Biochemist: Which surface does the nanobody cover on this type II peptidyl carrier protein from Streptomycetaceae?

The target is: MWDHKFETLLRDRLPGLDADAPLTEDLPLAAFGLDSMATVGLIVAIEEDYGTPLPDDAVTPANFITPGTVWELVSSLDGAGR

The starting nanobody, numbered sequentially rather than by an antibody scheme, is: QVQLQESGGGLVQAGGSLRLSCAASGYTFSILMRGWYRQAPGKEREFVAAILADGTISYADSVKGRFTISRDNAKNTVYLQMNSLKPEDTAVYYCAAEAEIGGIFYRYWGQGTQVTVSS

Predicted starting complex, target first:
């Protein structure tokens, strides 16, 4: 589904998810530690790693509910690597 | 509403330094992130550096070791110290701030300051 770079990036922002637990497509990120501050940190980390700012309309709560929705967002960026 | 004003841009020779400033005003809500982005002619805007409210700092790989972001909370100002400048650093530099209001994230932009690095 997603690459190792994305998985590492997301796990670093989920202190409630054990290192050996699976990062599933439908995992509810808020339940595993993605609060408002962690979400902004994730946004910046995505922009740092992928080199482009997220579009203004992409930084909605709906895009940060699960790993699947975050991956869809990342996959849609122009010039983004997978 | 949030107002961001950049200053400190200009023309400098390669190897030189500039310090950008971004003063923020006009808000009553928490700012979660202050950052610098840049846009070269014919290119998309790209990330340069950010400082989060908790003090966490991030840099783009292309500027690590040369640029330093800092803040002065008493003046509501963030700075970008740019050392060892290269012609590829030529761009309009924008400061940004990110806030959460009513569960929605908003990003605010300044009008930009031109940085030109001659070879």
């Amino acid at each position: 589904m997603w690459d190792h770079k994305f998985e590492t990036l997301l796990r670093d922002r989920l202190p409630g998810l054990d290192a050996d637990a699976p990062l599933t497509e439908d995992l509810p990120l808020a339940a595993f530690g993605l609060d408002s501050m962690a979400t902004v940190g994730l946004i910046v980390a995505i922009e740092e790693d992928y080199g482009t700012p997220l579009p203004d309309d992409a930084v909605t709560p709906a895009n940060f509910i699960t790993p699947g929705t975050v991956w869809e967002l990342v996959s849609s960026l122009d010039g983004a690597g997978r | 509403q949030v107002q961001l004003q950049e200053s400190g841009g200009g023309l400098v020779q390669a190897g030189g330094s500039l310090r950008l400033s971004c003063a923020a005003s006009g808000y009553t809500f928490s700012i979660l992130m202050r950052g610098w982005y840049r846009q070269a002619p014919g290119k998309e805007r790209e990330f340069v550096a950010a400082i989060l409210a908790d003090g966490t700092i991030s840099y783009a790989d292309s500027v690590k070791g040369r640029f330093t972001i800092s803040r002065d909370n008493a003046k509501n100002t963030v700075y970008l110290q740019m050392n060892s400048l290269k012609p590829e650093d030529t761009a309009v530099y924008y400061c940004a701030a990110e806030a959460e209001i009513g569960g929605i994230f908003y990003r605010y932009w300044g009008q930009g300051t031109q940085v030109t690095v001659s070879s």

Structural biologist: It covers a helical face with hydrophobic target residues Met37, Val40 and Val44, bordered by acidic Glu47 and Glu48 and a loop carrying Pro53. Every structure and outcome here is computed, not measured.

Biochemist: What does E98M/I104V do in CDR3?

Structural biologist: Predicted affinity rises, making this the running best. Binder Glu98 only grazes target Ile43 and Val59, whereas methionine packs against both and Val40. Binder Val104 loses isoleucine's faint contact with target Pro61. Removing a charge from a hydrophobic patch probably helps, though neither mutation is tested alone.

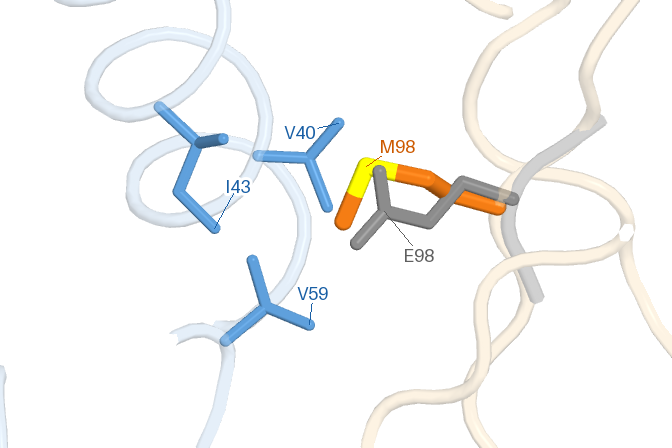
E98M beside target Val40, Ile43 and Val59, with the old side chain gray, the new one orange and target residues blue. Only one of the repeated predictions is pictured each time, with dashes for its possible hydrogen bonds; the text counts only contacts that most of the models share.

Biochemist: And M33L, in CDR1?

Structural biologist: It is a poorer predicted binder, so methionine stays. Both side chains rest on target Val40 and Val44, so their contacts don't explain the difference. Flexible, unbranched methionine may simply fit better.

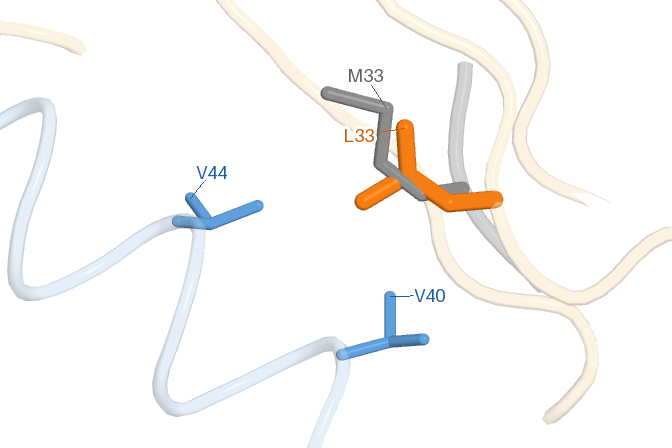
M33L with target Val40 and Val44.

Biochemist: How does G103L fare in CDR3?

Structural biologist: The prediction is essentially unchanged, and glycine is kept. Either residue only brushes target Pro61, so the added bulk finds little to engage.

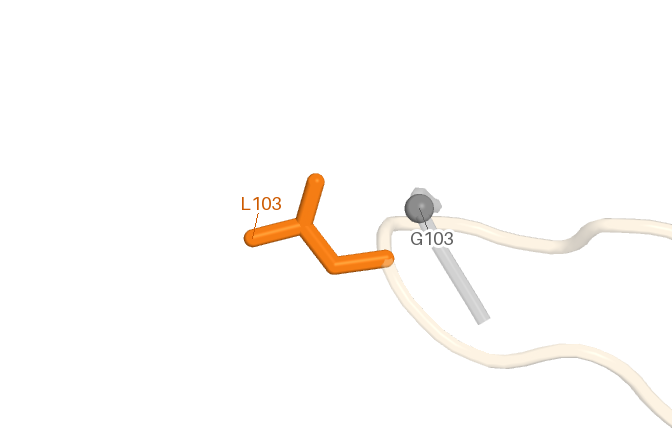
G103L, with no target residue near enough to draw.

Biochemist: What about V104E, next door?

Structural biologist: This candidate comes out ahead in the prediction and becomes the running best. Valine has no stable contact, while glutamate hydrogen-bonds to Thr60 in a target loop. Binder Phe105 also gains packing against target Ile43 and Val59, suggesting that the bond helps seat CDR3.

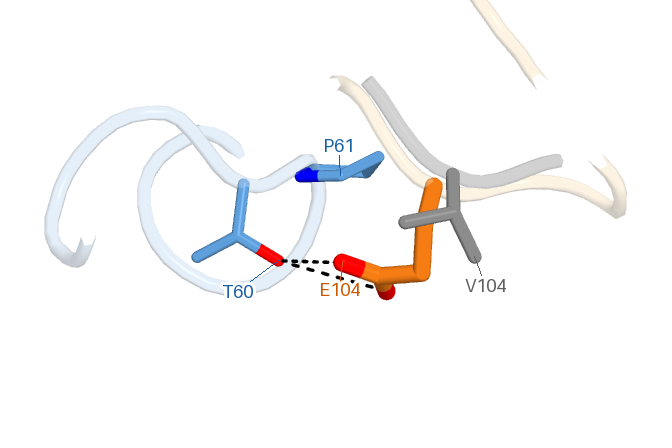
V104E with target Thr60 and Pro61.

Biochemist: Suppose CDR3 takes M98I/F105L/R107Y together?

Structural biologist: Predicted affinity falls, and the set is dropped. Binder Ile98 and Leu105 reach less of the target than their predecessors, both losing Ile43. Binder Arg107 forms salt bridges with target Glu47 and Asp56; tyrosine touches both but cannot pair with their charges. The bond to target Thr60 also goes. Any of the mutations could contribute.

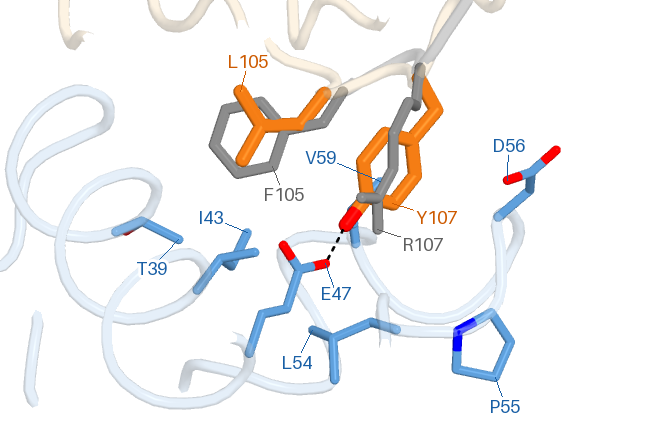
F105L/R107Y with target residues including Thr39, Ile43, Glu47 and Asp56.

Biochemist: And L52I/M98I/F105L, which brings in CDR2?

Structural biologist: That is a better predicted binder, and all three mutations enter the running best. Binder Leu52 contacts target Met37, while isoleucine also reaches Val40 and Val44. Binder Ile98 and Leu105 again lose target Ile43 but keep Val40 and Val59. Wider coverage of the helix may outweigh those losses, though the credit can't be assigned.

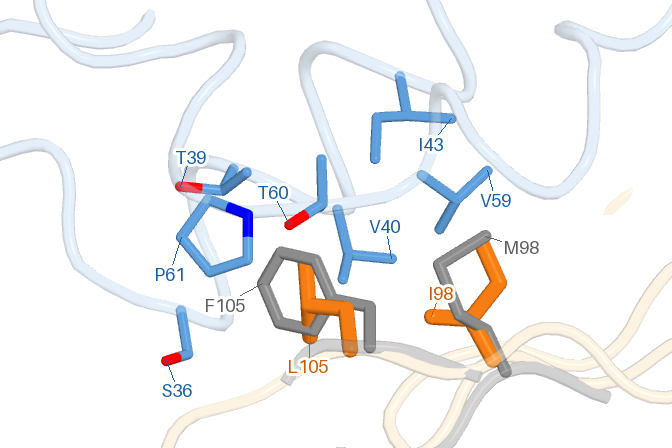
M98I/F105L with target residues including Val40, Ile43, Val59 and Pro61.

Biochemist: What happens with E104L in CDR3?

Structural biologist: It comes out behind in the prediction, so glutamate remains. Leucine trades the hydrogen bond to target Thr60 for packing against Pro61, which binder Leu105 then loses. A polar partner seems more useful here than another hydrophobic group.

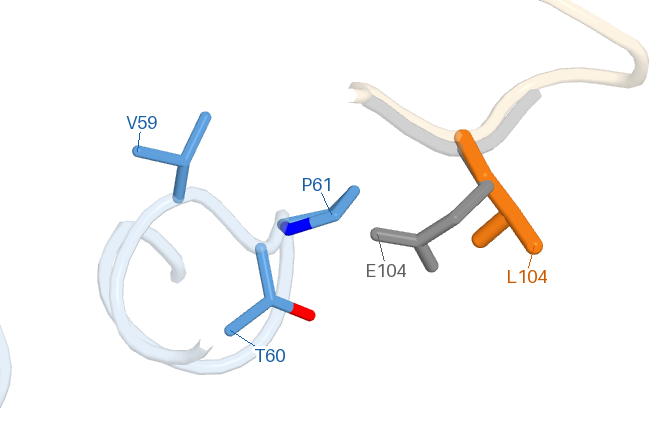
E104L with target Val59, Thr60 and Pro61.

Biochemist: How about S58N in CDR2?

Structural biologist: Predicted affinity holds about level, and serine stays. Both residues hydrogen-bond to target Glu48. Asparagine also leans on target Val44, without evident benefit.

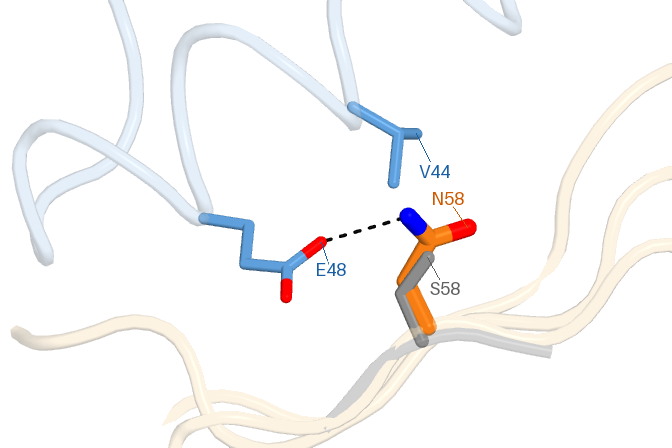
S58N with target Val44 and Glu48.

Biochemist: And S58R/Y59R/L105F, across CDR2 and CDR3?

Structural biologist: It roughly ties in the prediction and isn't carried forward. Binder Arg58 forms a salt bridge with target Glu48 but approaches target Arg13, whose like charge may offset that. Binder position 59 stays peripheral. At binder position 105, phenylalanine adds target Ser36, Thr39, Ile43 and Thr60 to leucine's contacts. More contacts need not make a better candidate.

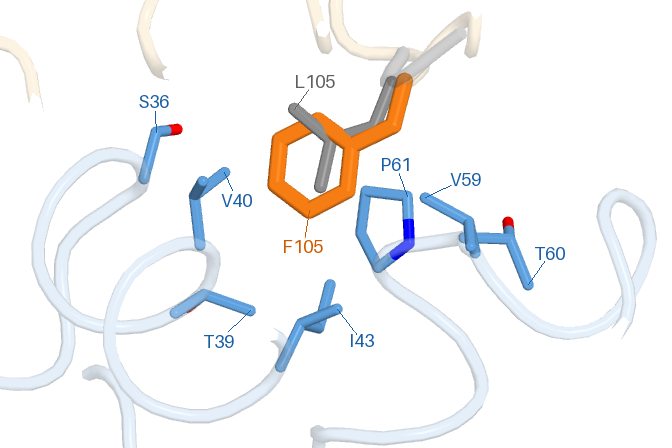
L105F with target residues including Thr39, Val40, Ile43 and Val59.

Biochemist: Where does E104F/R107N, in CDR3, land?

Structural biologist: Far behind in the prediction, so the running best stands. Phenylalanine lies against target Pro61 instead of bonding to Thr60. Asparagine still touches target Asp56 but forfeits the salt bridge to Glu47. Losing both polar anchors plausibly explains the drop.

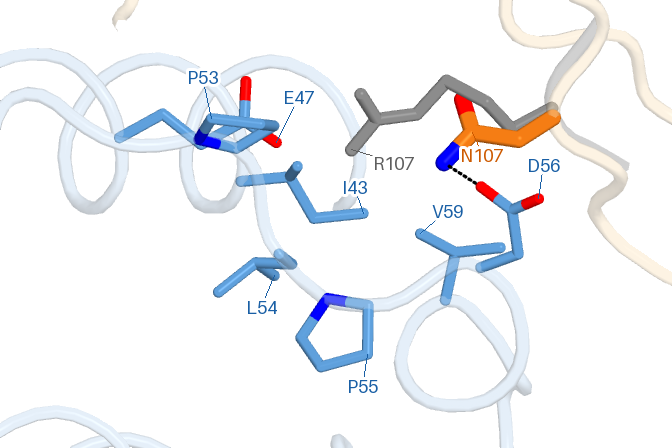
R107N with target residues including Glu47, Leu54 and Asp56.

Biochemist: What does E100H do in the same loop?

Structural biologist: Predicted affinity hardly moves, and glutamate is retained. Histidine packs against target Ser36 where glutamate makes a hydrogen bond, so that particular bond appears replaceable.

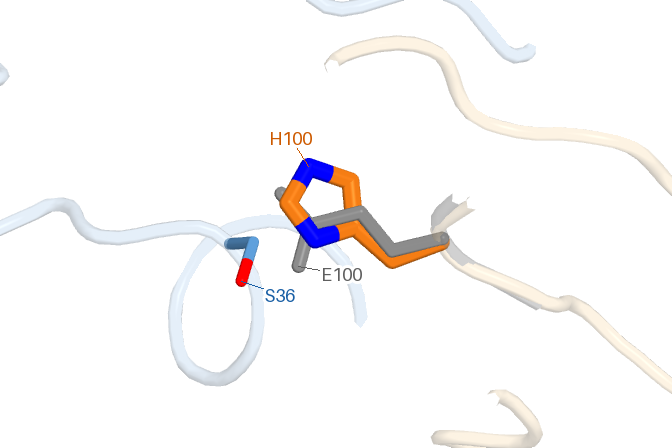
E100H with target Ser36.

Biochemist: And D54L/I98Y, in CDR2 and CDR3?

Structural biologist: This is a poorer predicted binder, and neither mutation is kept. Leucine settles against target Met37, which aspartate only skims. Tyrosine adds contact with target Ile43 and a hydrogen bond to Glu47. However, binder Glu104 loses target Thr60, and binder Leu105 loses target Val40. The large ring may displace its CDR3 neighbours.

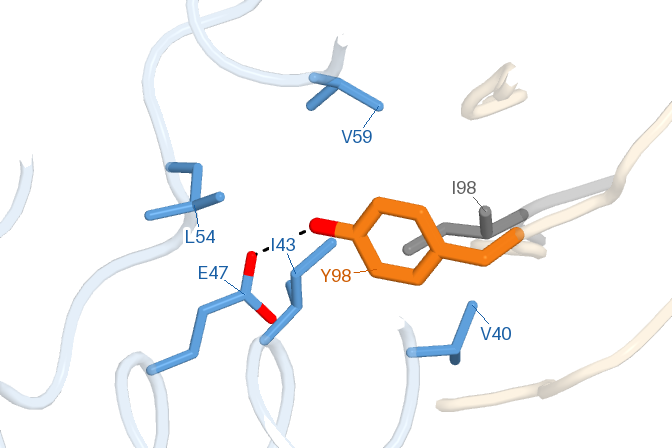
I98Y with target Val40, Ile43, Glu47, Leu54 and Val59.

Biochemist: What about G103N in CDR3?

Structural biologist: The prediction is about even, so glycine stays. Asparagine, like glycine and leucine, scarcely reaches target Pro61, consistent with a tolerant position at the rim.

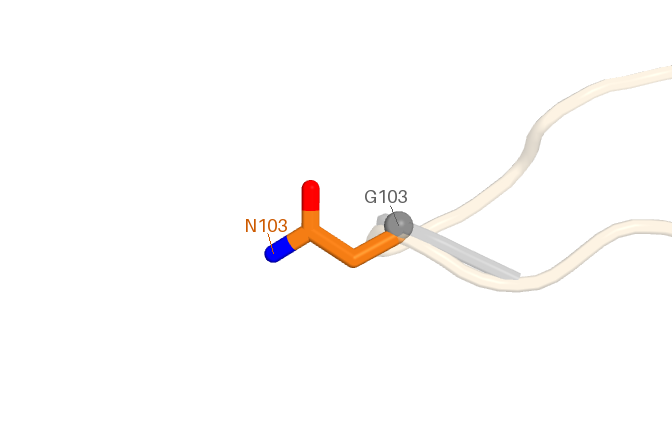
G103N, with no target residue close enough to show.

Biochemist: How does L32I/D54F/R107T do, with a mutation in each CDR?

Structural biologist: Predicted affinity falls sharply, and the candidate is set aside. In the running best, binder Leu32 covers target Ser36, Met37 and Val40, binder Asp54 is marginal, and binder Arg107 pairs with target Glu47. The variant cannot be placed reliably, so there are no new contacts to explain the result.

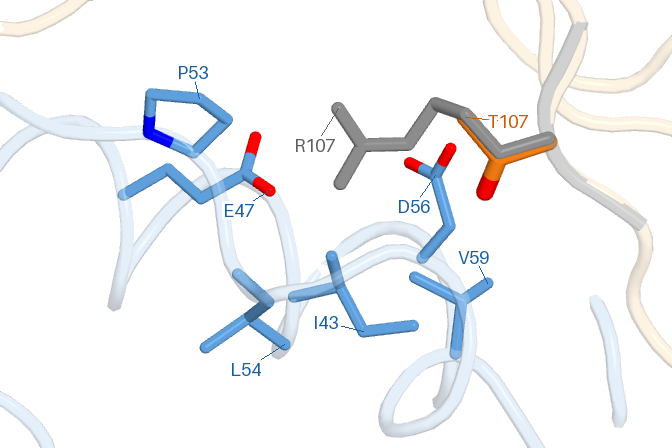
R107T laid onto the earlier design's pose, with target residues including Glu47 and Asp56.

Biochemist: And R107Y alone?

Structural biologist: It is a much poorer predicted binder, so arginine stays. Tyrosine hydrogen-bonds to target Glu47 and the Leu54 backbone, and packs against Leu54, Asp56 and Val59. Yet the salt bridge is gone, and binder Ile98, Glu104 and Leu105 each lose a contact. This isolated mutation suggests that arginine both complements the acidic patch and holds CDR3 in place.

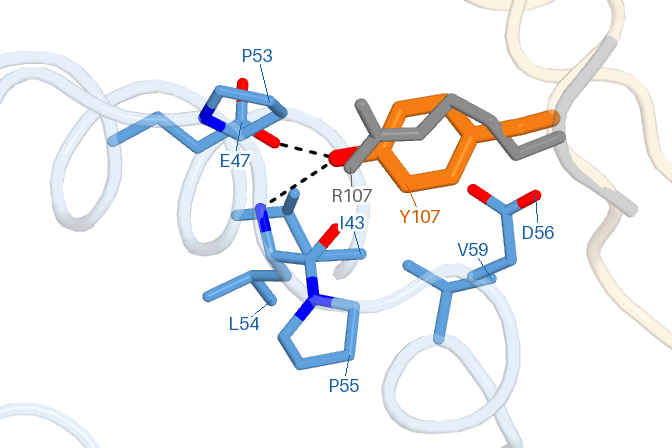
R107Y with target residues including Glu47, Leu54, Asp56 and Val59.

Biochemist: What of L32M/R107N, in CDR1 and CDR3?

Structural biologist: Predicted affinity falls, and the running best is unchanged. Methionine keeps leucine's contacts with target Ser36, Met37 and Val40. Asparagine hydrogen-bonds to target Asp56 but lacks the salt bridge to Glu47, which is the likelier cause.

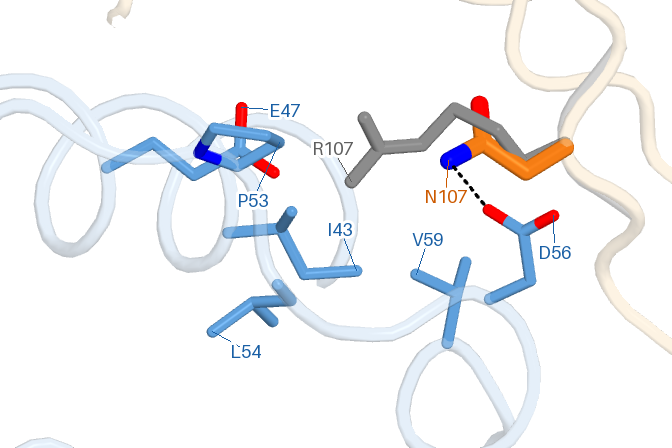
R107N with target residues including Ile43, Glu47 and Asp56.

Biochemist: Which candidate is best overall?

Structural biologist: The one carrying L52I/E98I/I104E/F105L relative to the start. It is a far better predicted binder than the starting nanobody, with a confidently modelled interface.

Its sequence is: QVQLQESGGGLVQAGGSLRLSCAASGYTFSILMRGWYRQAPGKEREFVAAIIADGTISYADSVKGRFTISRDNAKNTVYLQMNSLKPEDTAVYYCAAIAEIGGELYRYWGQGTQVTVSS

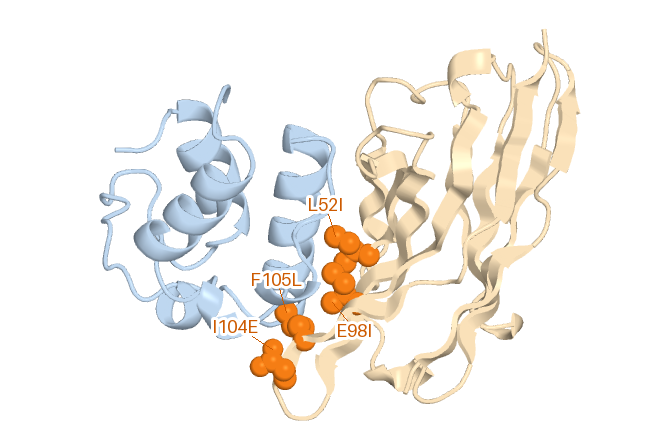
The whole final complex, with the target pale blue, the binder pale orange and side chains that differ from the start as orange spheres.

Biochemist: So what does this target want from a binder?

Structural biologist: The predictions favor a hydrophobic centre with polar anchors around it. Binder Leu32, Met33 and Ile52 cover the target's Met37, Val40 and Val44 patch, while binder Ile98 and Leu105 span target Val40 and Val59. Phenylalanine also seems acceptable at binder position 105. Framework residues Tyr37, Phe47 and Trp109 of the binder add contacts, though no candidate varies them.

For anchors, the predictions favor binder Arg107 facing target Glu47 and Asp56, and binder Glu104 accepting a hydrogen bond from target Thr60. Binder positions 58, 100 and 103 tolerate the changes tried. They disfavor leucine at binder positions 33 and 104, possibly a bulky ring at 98, and above all a neutral replacement for Arg107, even one that makes more contacts.